# An antibody interface on a VapC family toxin

One lysine stands out at this site: it sits in a loop between helices, and both chains of the starting antibody reach it. The target is a VapC family toxin from a type II toxin-antitoxin system of Methanosarcinales, possibly just one domain of the protein, and the binder is an antibody Fv.

Target sequence: MILLDNTALSAFAHIDRLDIPSKLFGETFISESVYYEGILKAKKSERVDRIINCIKEGLIKITAHITL

Starting heavy and light chains: VH: QVQLLQGGAGLLKPSETLSLTCAVYGGDLLLSLLSWIRQPPGKGLEWIGEISEFGFKAYNPSLESRISISVDTSKNQVFLRVRFVTAADTAVYFCSGYYSDDDSPELNQIWGQGTMVTVSS VL: DIVMTQSPLSLPVTPGEPASISCRSSQSLLNEYGEQQLVWYLQKPGQAPHLLIYLASNLDSGVPGRFSGSGSGTDFTLKISRVEVEDVGVYYCMQSLQDPDTFGQGTKLEIK

The two are predicted to dock like this:
């Protein structure tokens, strides 16, 4: 179980390896603020599409909690 | 297929409050940052502001003192309020956001139909 | 605010001929991920705008291949290789690098 910050999330999205955090650490989360600042404000990009797909597939989950 | 349907009053007097709604059908607010954009008749586009399902928001500084944007997740609706309107607020008001169909991994930008707002002089 | 400047503002074109629209920003639109935060919209008469190109050069799904975008930093170009009658309308560039999002003045493409 892990909570990704925006830097880690973006790095894995950039190299198209958003599968790695869940393979290494199990359930993978991002906060609502990381989702807003890192995903939604970025608008449309291939990187954002990858993150959205991972959320839709359940590889990454959004949480209101900033500590796990 | 996702649609954005707009509602609200279209004719106002000076100093009144403009209230508009944008309802999301066929999709979920979770995957979108919903924006308001306006266009005075025969003129260009102006970004008003944006809001997420979680209430994170940003406003155009030129309008910030007079506007509020809010979301009601239970109704899948976003709202725009503009206080103390003048003739300068006469415009078509659009909402827009990014959504994906269940069958597609790619986000598509979807726009509402627009609401003509006229402020009498 | 980032100022977006388009030229020309009026673009009469004969069908079958190419068209080119310039967009210039008052500062670089390059973000920390190496992406140019520049989009192009078309607003056909009586319609809402719709997305043509995102990140300066990526065609949105369903946009005809005769459209292309290029540029980086502060200078961007939209090209139509062969204009068709259905391409009439107003073209807008927009930056999304920083709030507020800002648009160019628009370029009205029309058949002469």
């Amino acid at each position: 179980m892990i909570l990704l910050d925006n830097t880690a999330l973006s790095a894995f999205a950039h190299i198209d390896r958003l599968d790695i955090p869940s393979k290494l650490f199990g359930e993978t989360f991002i906060s609502e603020s990381v989702y807003y600042e890192g995903i939604l404000k970025a608008k449309k990009s291939e990187r954002v599409d990858r993150i959205i797909n991972c959320i839709k597939e359940g590889l990454i989950k959004i949480t209101a909690h900033i500590t796990l | 297929q996702v649609q954005l349907l707009q509602g609200g009053a279209g004719l106002l007097k000076p100093s009144e409050t403009l209230s508009l709604t944008c309802a999301v059908y066929g999709g979920d607010l979770l995957l979108s940052l919903l924006s308001w954009i306006r266009q005075p008749p025969g003129k260009g586009l102006e970004w008003i502001g944006e809001i997420s399902e979680f209430g994170f928001k940003a406003y155009n500084p030129s309008l910030e003192s007079r506007i509020s944007i809010s979301v009601d997740t239970s109704k899948n609706q976003v709202f725009l309020r503009v206080r103390f309107v003048t003739a300068a607020d006469t415009a078509v008001y659009f909402c827009s956001g990014y959504y994906s169909d269940d069958d597609s991994p790619e986000l598509n930008q979807i726009w509402g139909q627009g609401t003509m707002v006229t402020v009498s002089s | 605010d980032i100022v977006m400047t388009q030229s020309p503002l009026s673009l009469p074109v004969t069908p079958g001929e190419p068209a080119s629209i310039s967009c210039r920003s008052s500062q670089s639109l390059l973000n920390e991920y190496g992406e140019q935060q520049l989009v192009w919209y078309l607003q056909k008469p009586g319609q809402a705008p719709h997305l043509l190109i995102y990140l300066a050069s990526n065609l949105d799904s369903g946009v005809p291949g005769r459209f292309s975008g290029s540029g980086s930093g502060t200078d961007f170009t939209l090209k139509i290789s062969r204009v068709e009658v259905e391409d009439v309308g107003v073209y807008y560039c927009m930056q999304s690098l920083q709030d507020p999002d800002t648009f160019g003045q628009g370029t009205k493409l029309e058949i002469k």

All structures and binding changes here are computational predictions, not laboratory observations. Residues are numbered sequentially along each chain, not by an antibody scheme. Each mutant is built on, and compared with, the best design so far, called the incumbent.

## CDR-H1, CDR-H2 and the target's helices

We begin with three heavy-chain mutations in CDR-H2: Ser52 to Asp, Phe54 to Leu and Lys57 to Thr. The phenylalanine lies against the target's Glu32, Tyr35 and Ile62, the serine grazes Tyr36 and Leu40, and the lysine grazes Tyr36. The mutant underperforms badly in silico. The antibody adopts a different pose, with the aspartate hydrogen-bonded to the backbone of the target's Glu46, the leucine against His14 and Glu46, and the threonine free. Burying a charge or shrinking the aromatic side chain could each upset the original fit.

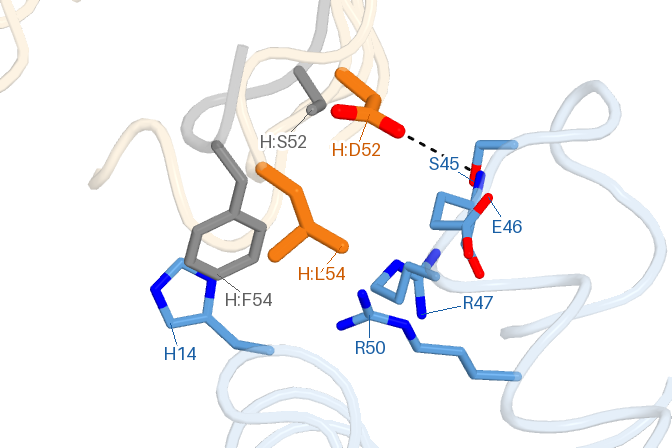
Heavy-chain Phe54 to Leu and Ser52 to Asp near the target's His14, Glu46 and Arg47, with the old binder laid onto the new pose, old side chains in gray, new ones in orange and target residues in blue. Dashes in these pictures mark polar contacts in a single prediction; the text goes by what most predictions agree on, which may be fewer bonds.

Next come heavy-chain Leu31 to Tyr, light-chain Tyr33 to Gln and light-chain Asp101 to Glu. On the target, the leucine touches Ile52 and Lys56, the tyrosine contacts Ser10 and Arg47, and the aspartate pairs with Lys43. Predicted binding is improved, and this becomes the incumbent. The new ring spans Tyr35, Ile55 and Lys56, the glutamine keeps the same neighbors without the hydrogen bond to Ser10, and the glutamate preserves the salt bridge. Broader coverage of the helices may explain the gain, though no mutation is tested alone.

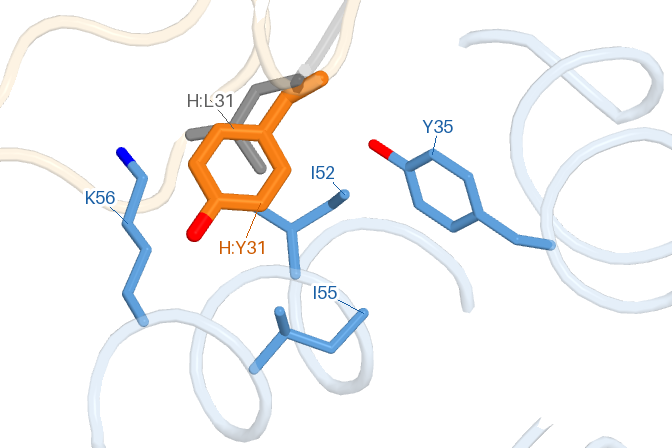
Heavy-chain Leu31 to Tyr beside the target's Tyr35, Ile52, Ile55 and Lys56.

Heavy-chain Phe56 to Gly removes a ring that rests on the target's Glu32, Ser33 and Tyr36. Predicted binding is essentially unchanged, so the incumbent stays. Glycine only brushes Tyr36, which suggests that the ring gains little from this partly polar surface.

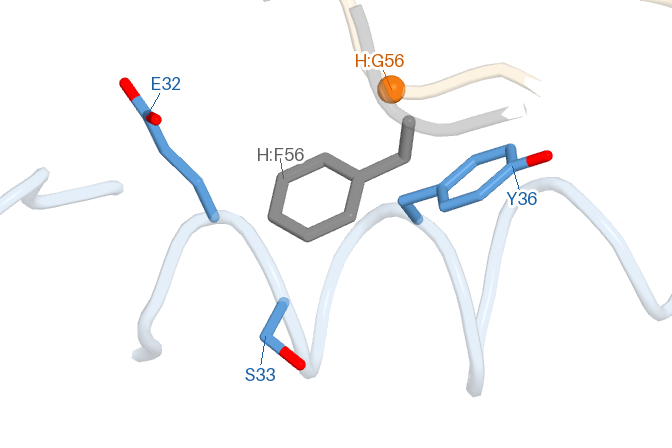
Heavy-chain Phe56 to Gly beside the target's Glu32, Ser33 and Tyr36.

Now heavy-chain Phe56 to Gln replaces that same ring, together with heavy-chain Glu53 to Asp, where the glutamate hardly reaches the target's Tyr35. The modelled interaction gets stronger, and both mutations are carried forward. The aspartate lies against Tyr35 and hydrogen-bonds to it, while the glutamine bonds to the backbone of Glu32 and retains contact with Tyr36. Well-placed polar groups seem to suit this edge, although the credit cannot be divided.

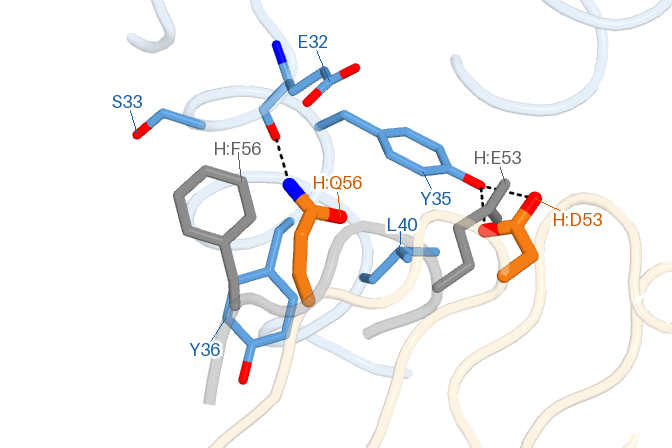
Heavy-chain Phe56 to Gln and Glu53 to Asp beside the target's Glu32, Tyr35 and Tyr36.

## Around the target's tyrosines and lysines

Heavy-chain Glu50 to Gln, heavy-chain Ser100 to Tyr and light-chain Tyr54 to Asp arrive together. The glutamate contacts the target's Tyr36 and forms salt bridges with Lys41 and Lys43, the serine hydrogen-bonds to Lys56, and the tyrosine lies along Lys44. The modelled interface deteriorates. Glutamine keeps a hydrogen bond to Tyr36 but cannot form salt bridges, and the aspartate scarcely meets the lysines. These losses probably outweigh the new tyrosine's contacts with Ile52 and Asn53.

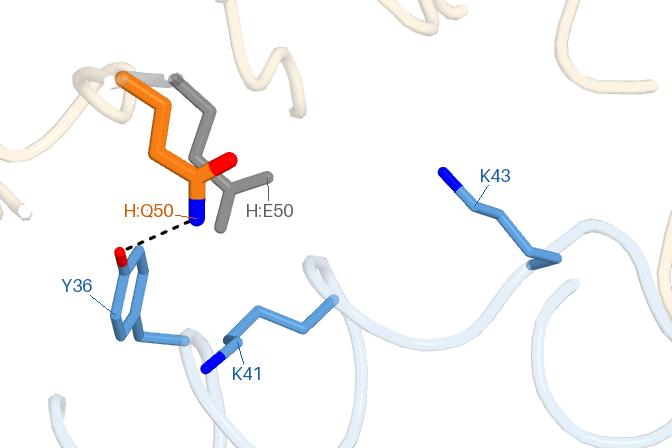
Heavy-chain Glu50 to Gln beside the target's Tyr36, Lys41 and Lys43.

Consider heavy-chain Ser35 to Asn, Ala58 to Asp and Ser104 to Asp. The first has no steady partner, and the others skim the target's Tyr36 and Asn53, respectively. In silico, the mutant performs about as well as the incumbent, which is retained. Heavy-chain Asp58 bonds to Tyr36 and pairs with Lys41, while the other new residues touch little or nothing. However, it also sits near the target's negative Glu37, and heavy-chain Glu50 loses Tyr36, so gains and costs may cancel.

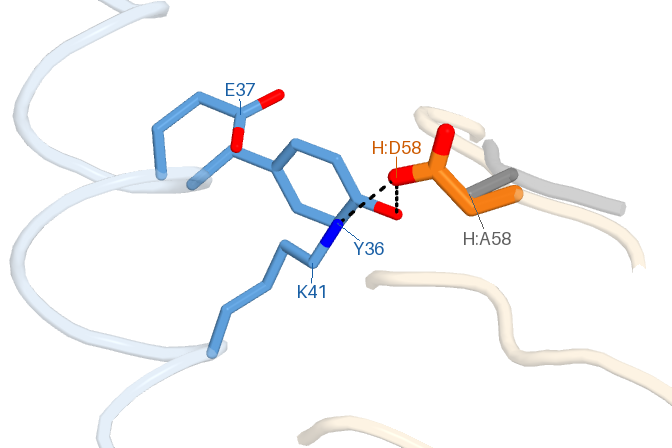
Heavy-chain Ala58 to Asp beside the target's Tyr36, Glu37 and Lys41.

Heavy-chain Ser52 to Leu enlarges a residue in marginal contact with the target's Tyr36 and Leu40. Predicted binding is sharply reduced. The leucine does meet Tyr35, Tyr36 and Leu40, but heavy-chain Asp53 loses Tyr35 and heavy-chain Leu33 loses Lys41. Extra contact can come at the neighbors' expense. Given the earlier mutant with aspartate here, the position probably needs to stay small.

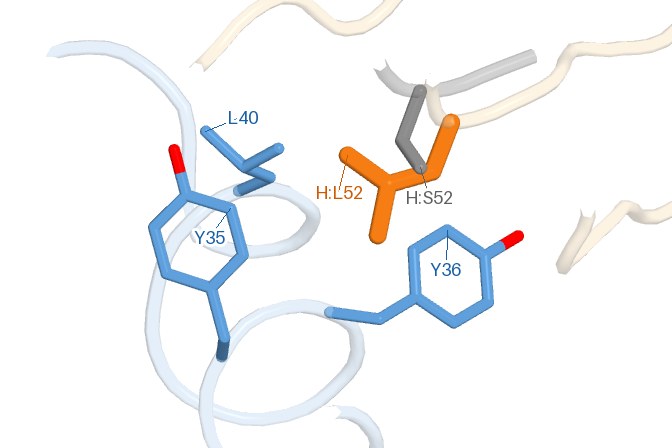
Heavy-chain Ser52 to Leu beside the target's Tyr35, Tyr36 and Leu40.

Heavy-chain Leu33 to Glu changes a side chain nestled against the target's Tyr36, Leu40 and Lys41, and heavy-chain Glu106 to Asn changes a salt-bridge partner of Lys44. The modelled interaction gets much weaker. The pose shifts, leaving the glutamate against Lys43 and the asparagine bonded to Lys41. A plausible cause is the cost of stripping water from a charge at a largely nonpolar spot, though the lost salt bridge may contribute.

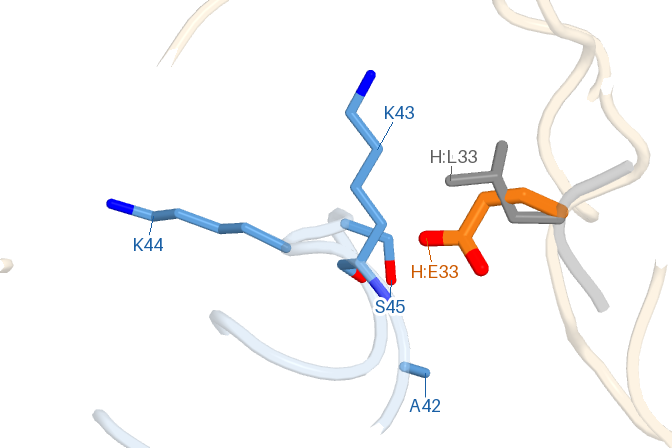
Heavy-chain Leu33 to Glu near the target's Ala42, Lys43, Lys44 and Ser45, with the old binder laid onto the new pose.

Another mutant combines heavy-chain Asp53 to Ser, heavy-chain Asn108 to Met and light-chain Gln37 to Gly. The aspartate bonds to the target's Tyr35, the asparagine grazes Lys44, and the glutamine bonds to the backbone of Ala42. This combination underperforms in silico. None of the replacements holds a steady target contact, and the vanished hydrogen bonds offer a likely explanation.

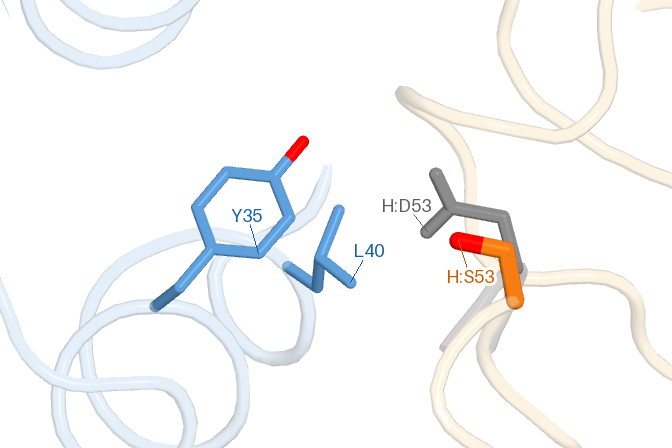
Heavy-chain Asp53 to Ser beside the target's Tyr35 and Leu40.

## The loop at the target's Lys44 and Ser45

Light-chain Leu55 to Ser shortens a CDR-L2 side chain that leans on the target's Ser45. Predicted binding holds about level, and the leucine is kept. The serine makes only glancing contact with the loop, but light-chain Tyr54 now reaches Ser45 and may compensate.

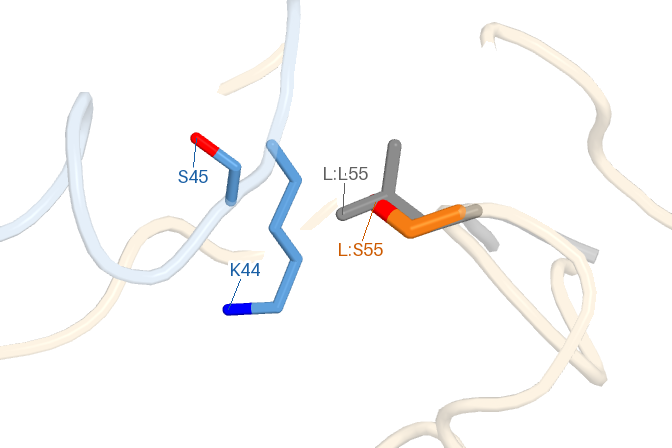
Light-chain Leu55 to Ser beside the target's Lys44 and Ser45.

Take heavy-chain Ser35 to Leu, Asp53 to Leu and Glu106 to Asp. The serine has no steady partner, the aspartate bonds to the target's Tyr35, and the glutamate pairs with Lys44. Here the modelled interface deteriorates. Heavy-chain Leu35 only skims Lys43, and heavy-chain Leu53 lets go of Tyr35. The shorter acid loses Lys44 and lies near the target's Asp49, so it may suffer repulsion with no offsetting attraction.

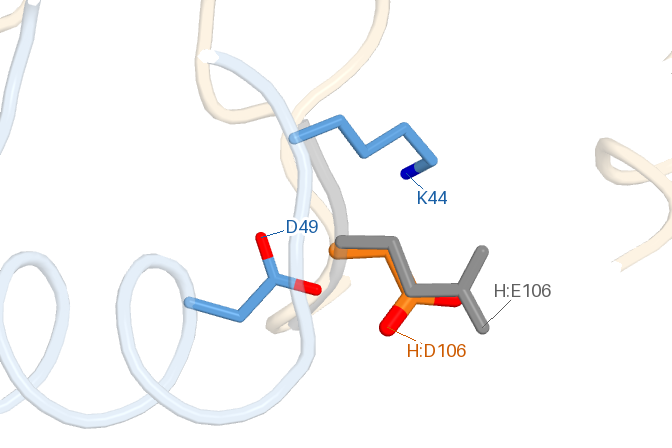
Heavy-chain Glu106 to Asp beside the target's Lys44 and Asp49.

Light-chain Asp60 to Tyr replaces a CDR-L2 residue that forms a salt bridge with the target's Lys44. The mutant outperforms the incumbent in silico and takes its place. The ring lies against Lys44, and heavy-chain Glu106 gains contact with Asp49. Lysine has a long hydrocarbon stem as well as a charge. With that glutamate already pairing with the charge, covering the stem may be worth more than another exposed salt bridge.

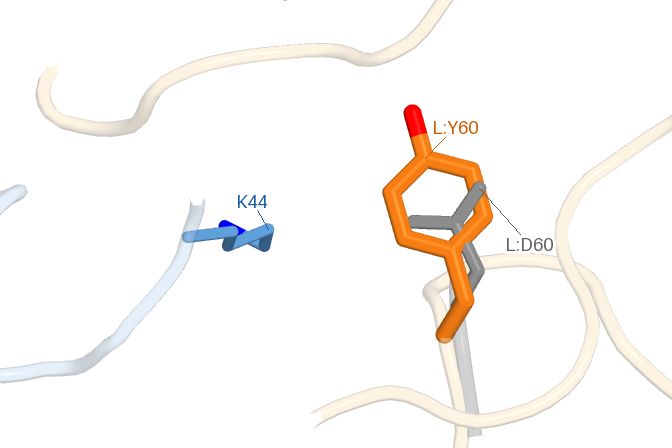
Light-chain Asp60 to Tyr beside the target's Lys44.

## The helix from the target's Arg47 to Lys56

Heavy-chain Tyr31 to Phe, Ser32 to Met and Ser100 to Asn are made together. The tyrosine now covers the target's Tyr35, Ile52, Ile55 and Lys56, the first serine grazes Tyr35 and Leu40, and the second bonds to Lys56. The modelled interaction is about as strong as before, so the incumbent stands. Phenylalanine covers the same patch, methionine only brushes Leu40, and asparagine keeps a bond to Lys56 while adding contact with Ile52. The tyrosine's hydroxyl appears dispensable.

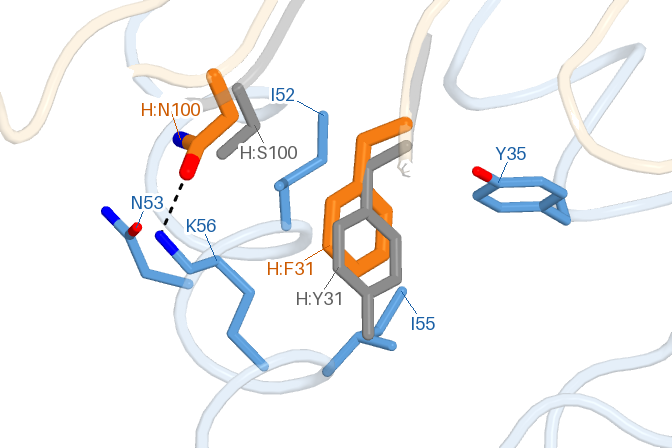
Heavy-chain Tyr31 to Phe and Ser100 to Asn beside the target's Tyr35, Ile52, Ile55 and Lys56.

Heavy-chain Gln56 to His accompanies light-chain Gln33 to Tyr and Gln37 to Lys. These glutamines hydrogen-bond, respectively, to the target's Glu32 backbone, Arg47 and Ala42 backbone. Predicted binding is reduced. Histidine touches Glu32 and Tyr36 without the backbone bond, tyrosine bonds to Asn6 and merely rests against Ser10 and Arg47, and lysine keeps the Ala42 bond. Light-chain Glu35 also loses its bond to Ser45. The disrupted polar contacts are a reasonable suspect.

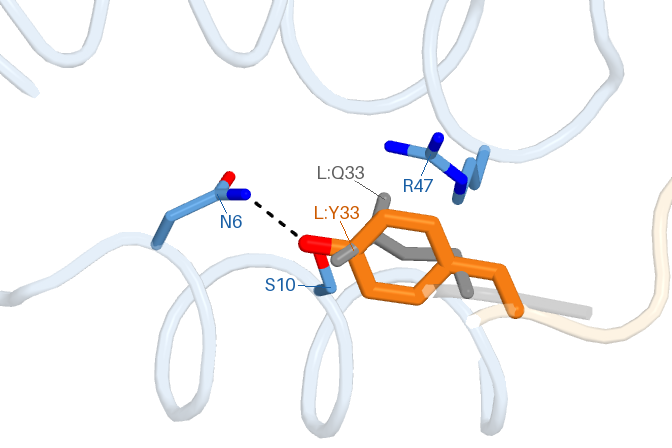
Light-chain Gln33 to Tyr beside the target's Asn6, Ser10 and Arg47.

Light-chain Gln37 to Lys appears again, with heavy-chain Pro105 to Gly and Glu106 to Ser. The glutamine holds the target's Ala42, the proline skims Asp49 and Asn53, and the glutamate pairs with Lys44 while lying against Asp49. Predicted binding shows no clear change, and the mutations are not adopted. Lysine again bonds to Ala42, the glycine backbone bonds to Asn53, and serine bonds to Asp49. Exchanging repulsion for a hydrogen bond may repay the lost salt bridge.

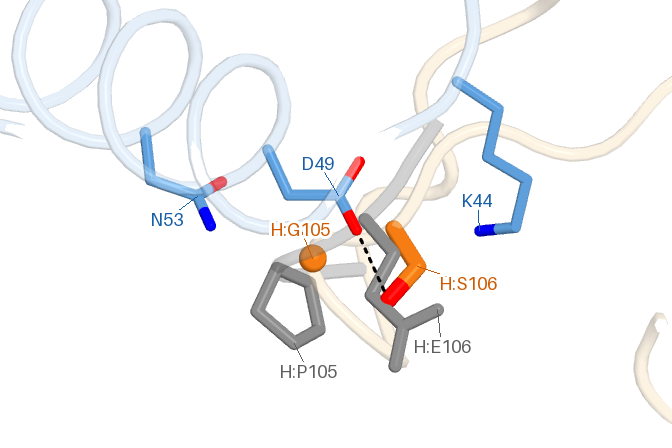
Heavy-chain Glu106 to Ser and Pro105 to Gly beside the target's Lys44, Asp49 and Asn53.

Heavy-chain Asp102 to Ser and Leu107 to Ser are joined by light-chain Leu55 to Phe. The aspartate grazes the target's Lys56, the heavy-chain leucine bonds through its backbone to Lys44 and Asp49, and the light-chain leucine touches Ser45. The modelled interaction gets weaker. Heavy-chain Ser107 bonds to Asp49 but not Lys44, while the other replacements keep their predecessors' partners. A looser hold on the target's loop may be responsible, since light-chain Glu35 also loses its Ser45 bond.

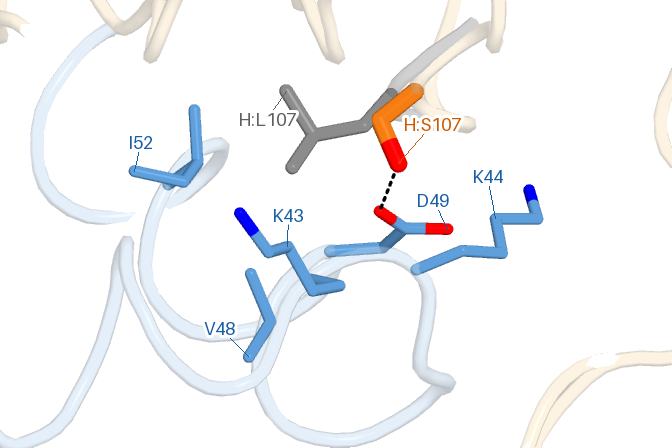
Heavy-chain Leu107 to Ser beside the target's Lys44, Asp49 and Ile52.

Heavy-chain Tyr31 to Met and Gln56 to Arg are combined with light-chain Ser96 to Glu. The tyrosine covers the target's patch around Tyr35 and Ile55, the glutamine contacts Glu32 and Tyr36, and the serine touches Lys43. The mutant underperforms in silico. Methionine and glutamate keep the old partners, and arginine exchanges the Glu32 bond for a salt bridge with Glu37. Heavy-chain Leu33 and Glu50 both lose packing against Tyr36, which may matter, but the contacts single out no cause.

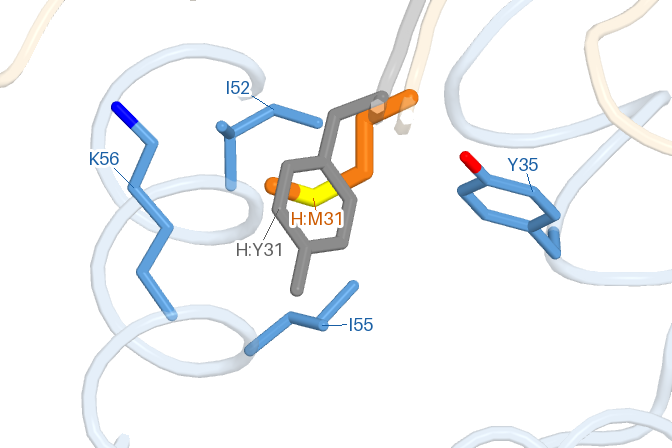
Heavy-chain Tyr31 to Met beside the target's Tyr35, Ile52, Ile55 and Lys56.

## What the target asks of a binder

The best design carries heavy-chain Leu31 to Tyr, Glu53 to Asp and Phe56 to Gln, with light-chain Tyr33 to Gln, Asp60 to Tyr and Asp101 to Glu. Its predicted binding is greatly improved over the start, and its interface is modelled with confidence.

Final sequences: VH: QVQLLQGGAGLLKPSETLSLTCAVYGGDLLYSLLSWIRQPPGKGLEWIGEISDFGQKAYNPSLESRISISVDTSKNQVFLRVRFVTAADTAVYFCSGYYSDDDSPELNQIWGQGTMVTVSS VL: DIVMTQSPLSLPVTPGEPASISCRSSQSLLNEQGEQQLVWYLQKPGQAPHLLIYLASNLYSGVPGRFSGSGSGTDFTLKISRVEVEDVGVYYCMQSLQDPETFGQGTKLEIK

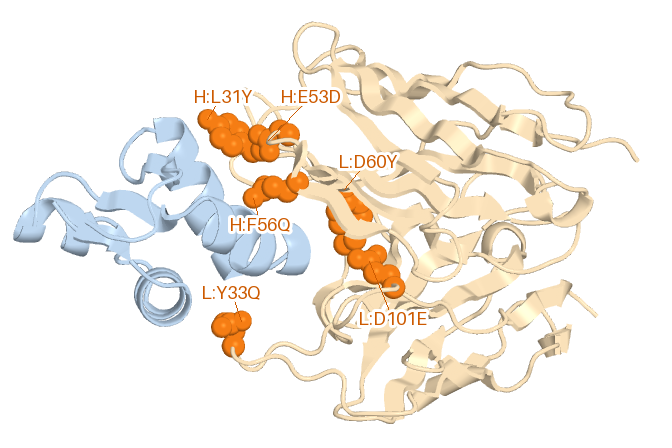
The whole final complex, with the target in pale blue, the binder in pale orange and side chains that differ from the start as orange spheres.

On the target's helices, the predictions favor an aromatic ring at heavy-chain 31, between Tyr35 and Ile55, with nonpolar support from heavy-chain Leu33 and Phe54. Hydrogen bonds complete this face: heavy-chain Asp53 to the target's Tyr35, and heavy-chain Gln56 to its Glu32 backbone, although position 56 also tolerates glycine.

Around the basic loop, they favor both acids and rings. Heavy-chain Glu50 and light-chain Asp99 and Glu101 meet the target's Lys41 and Lys43, and light-chain Glu35 and Gln33 hold its Arg47. The target's Lys44 takes a salt bridge from heavy-chain Glu106, a backbone bond from heavy-chain Leu107, and cover from heavy-chain Tyr98 and light-chain Tyr54 and Tyr60. Only the last of these has a predicted benefit shown in isolation.

The clearest thing to avoid is bulk at heavy-chain 52. With less certainty, because the mutations come in groups, the predictions also disfavor charge at heavy-chain 33, neutralizing heavy-chain Glu50, giving up the hydrogen bond to the target's Tyr35, and placing an acid near its Asp49 that cannot also reach Lys44.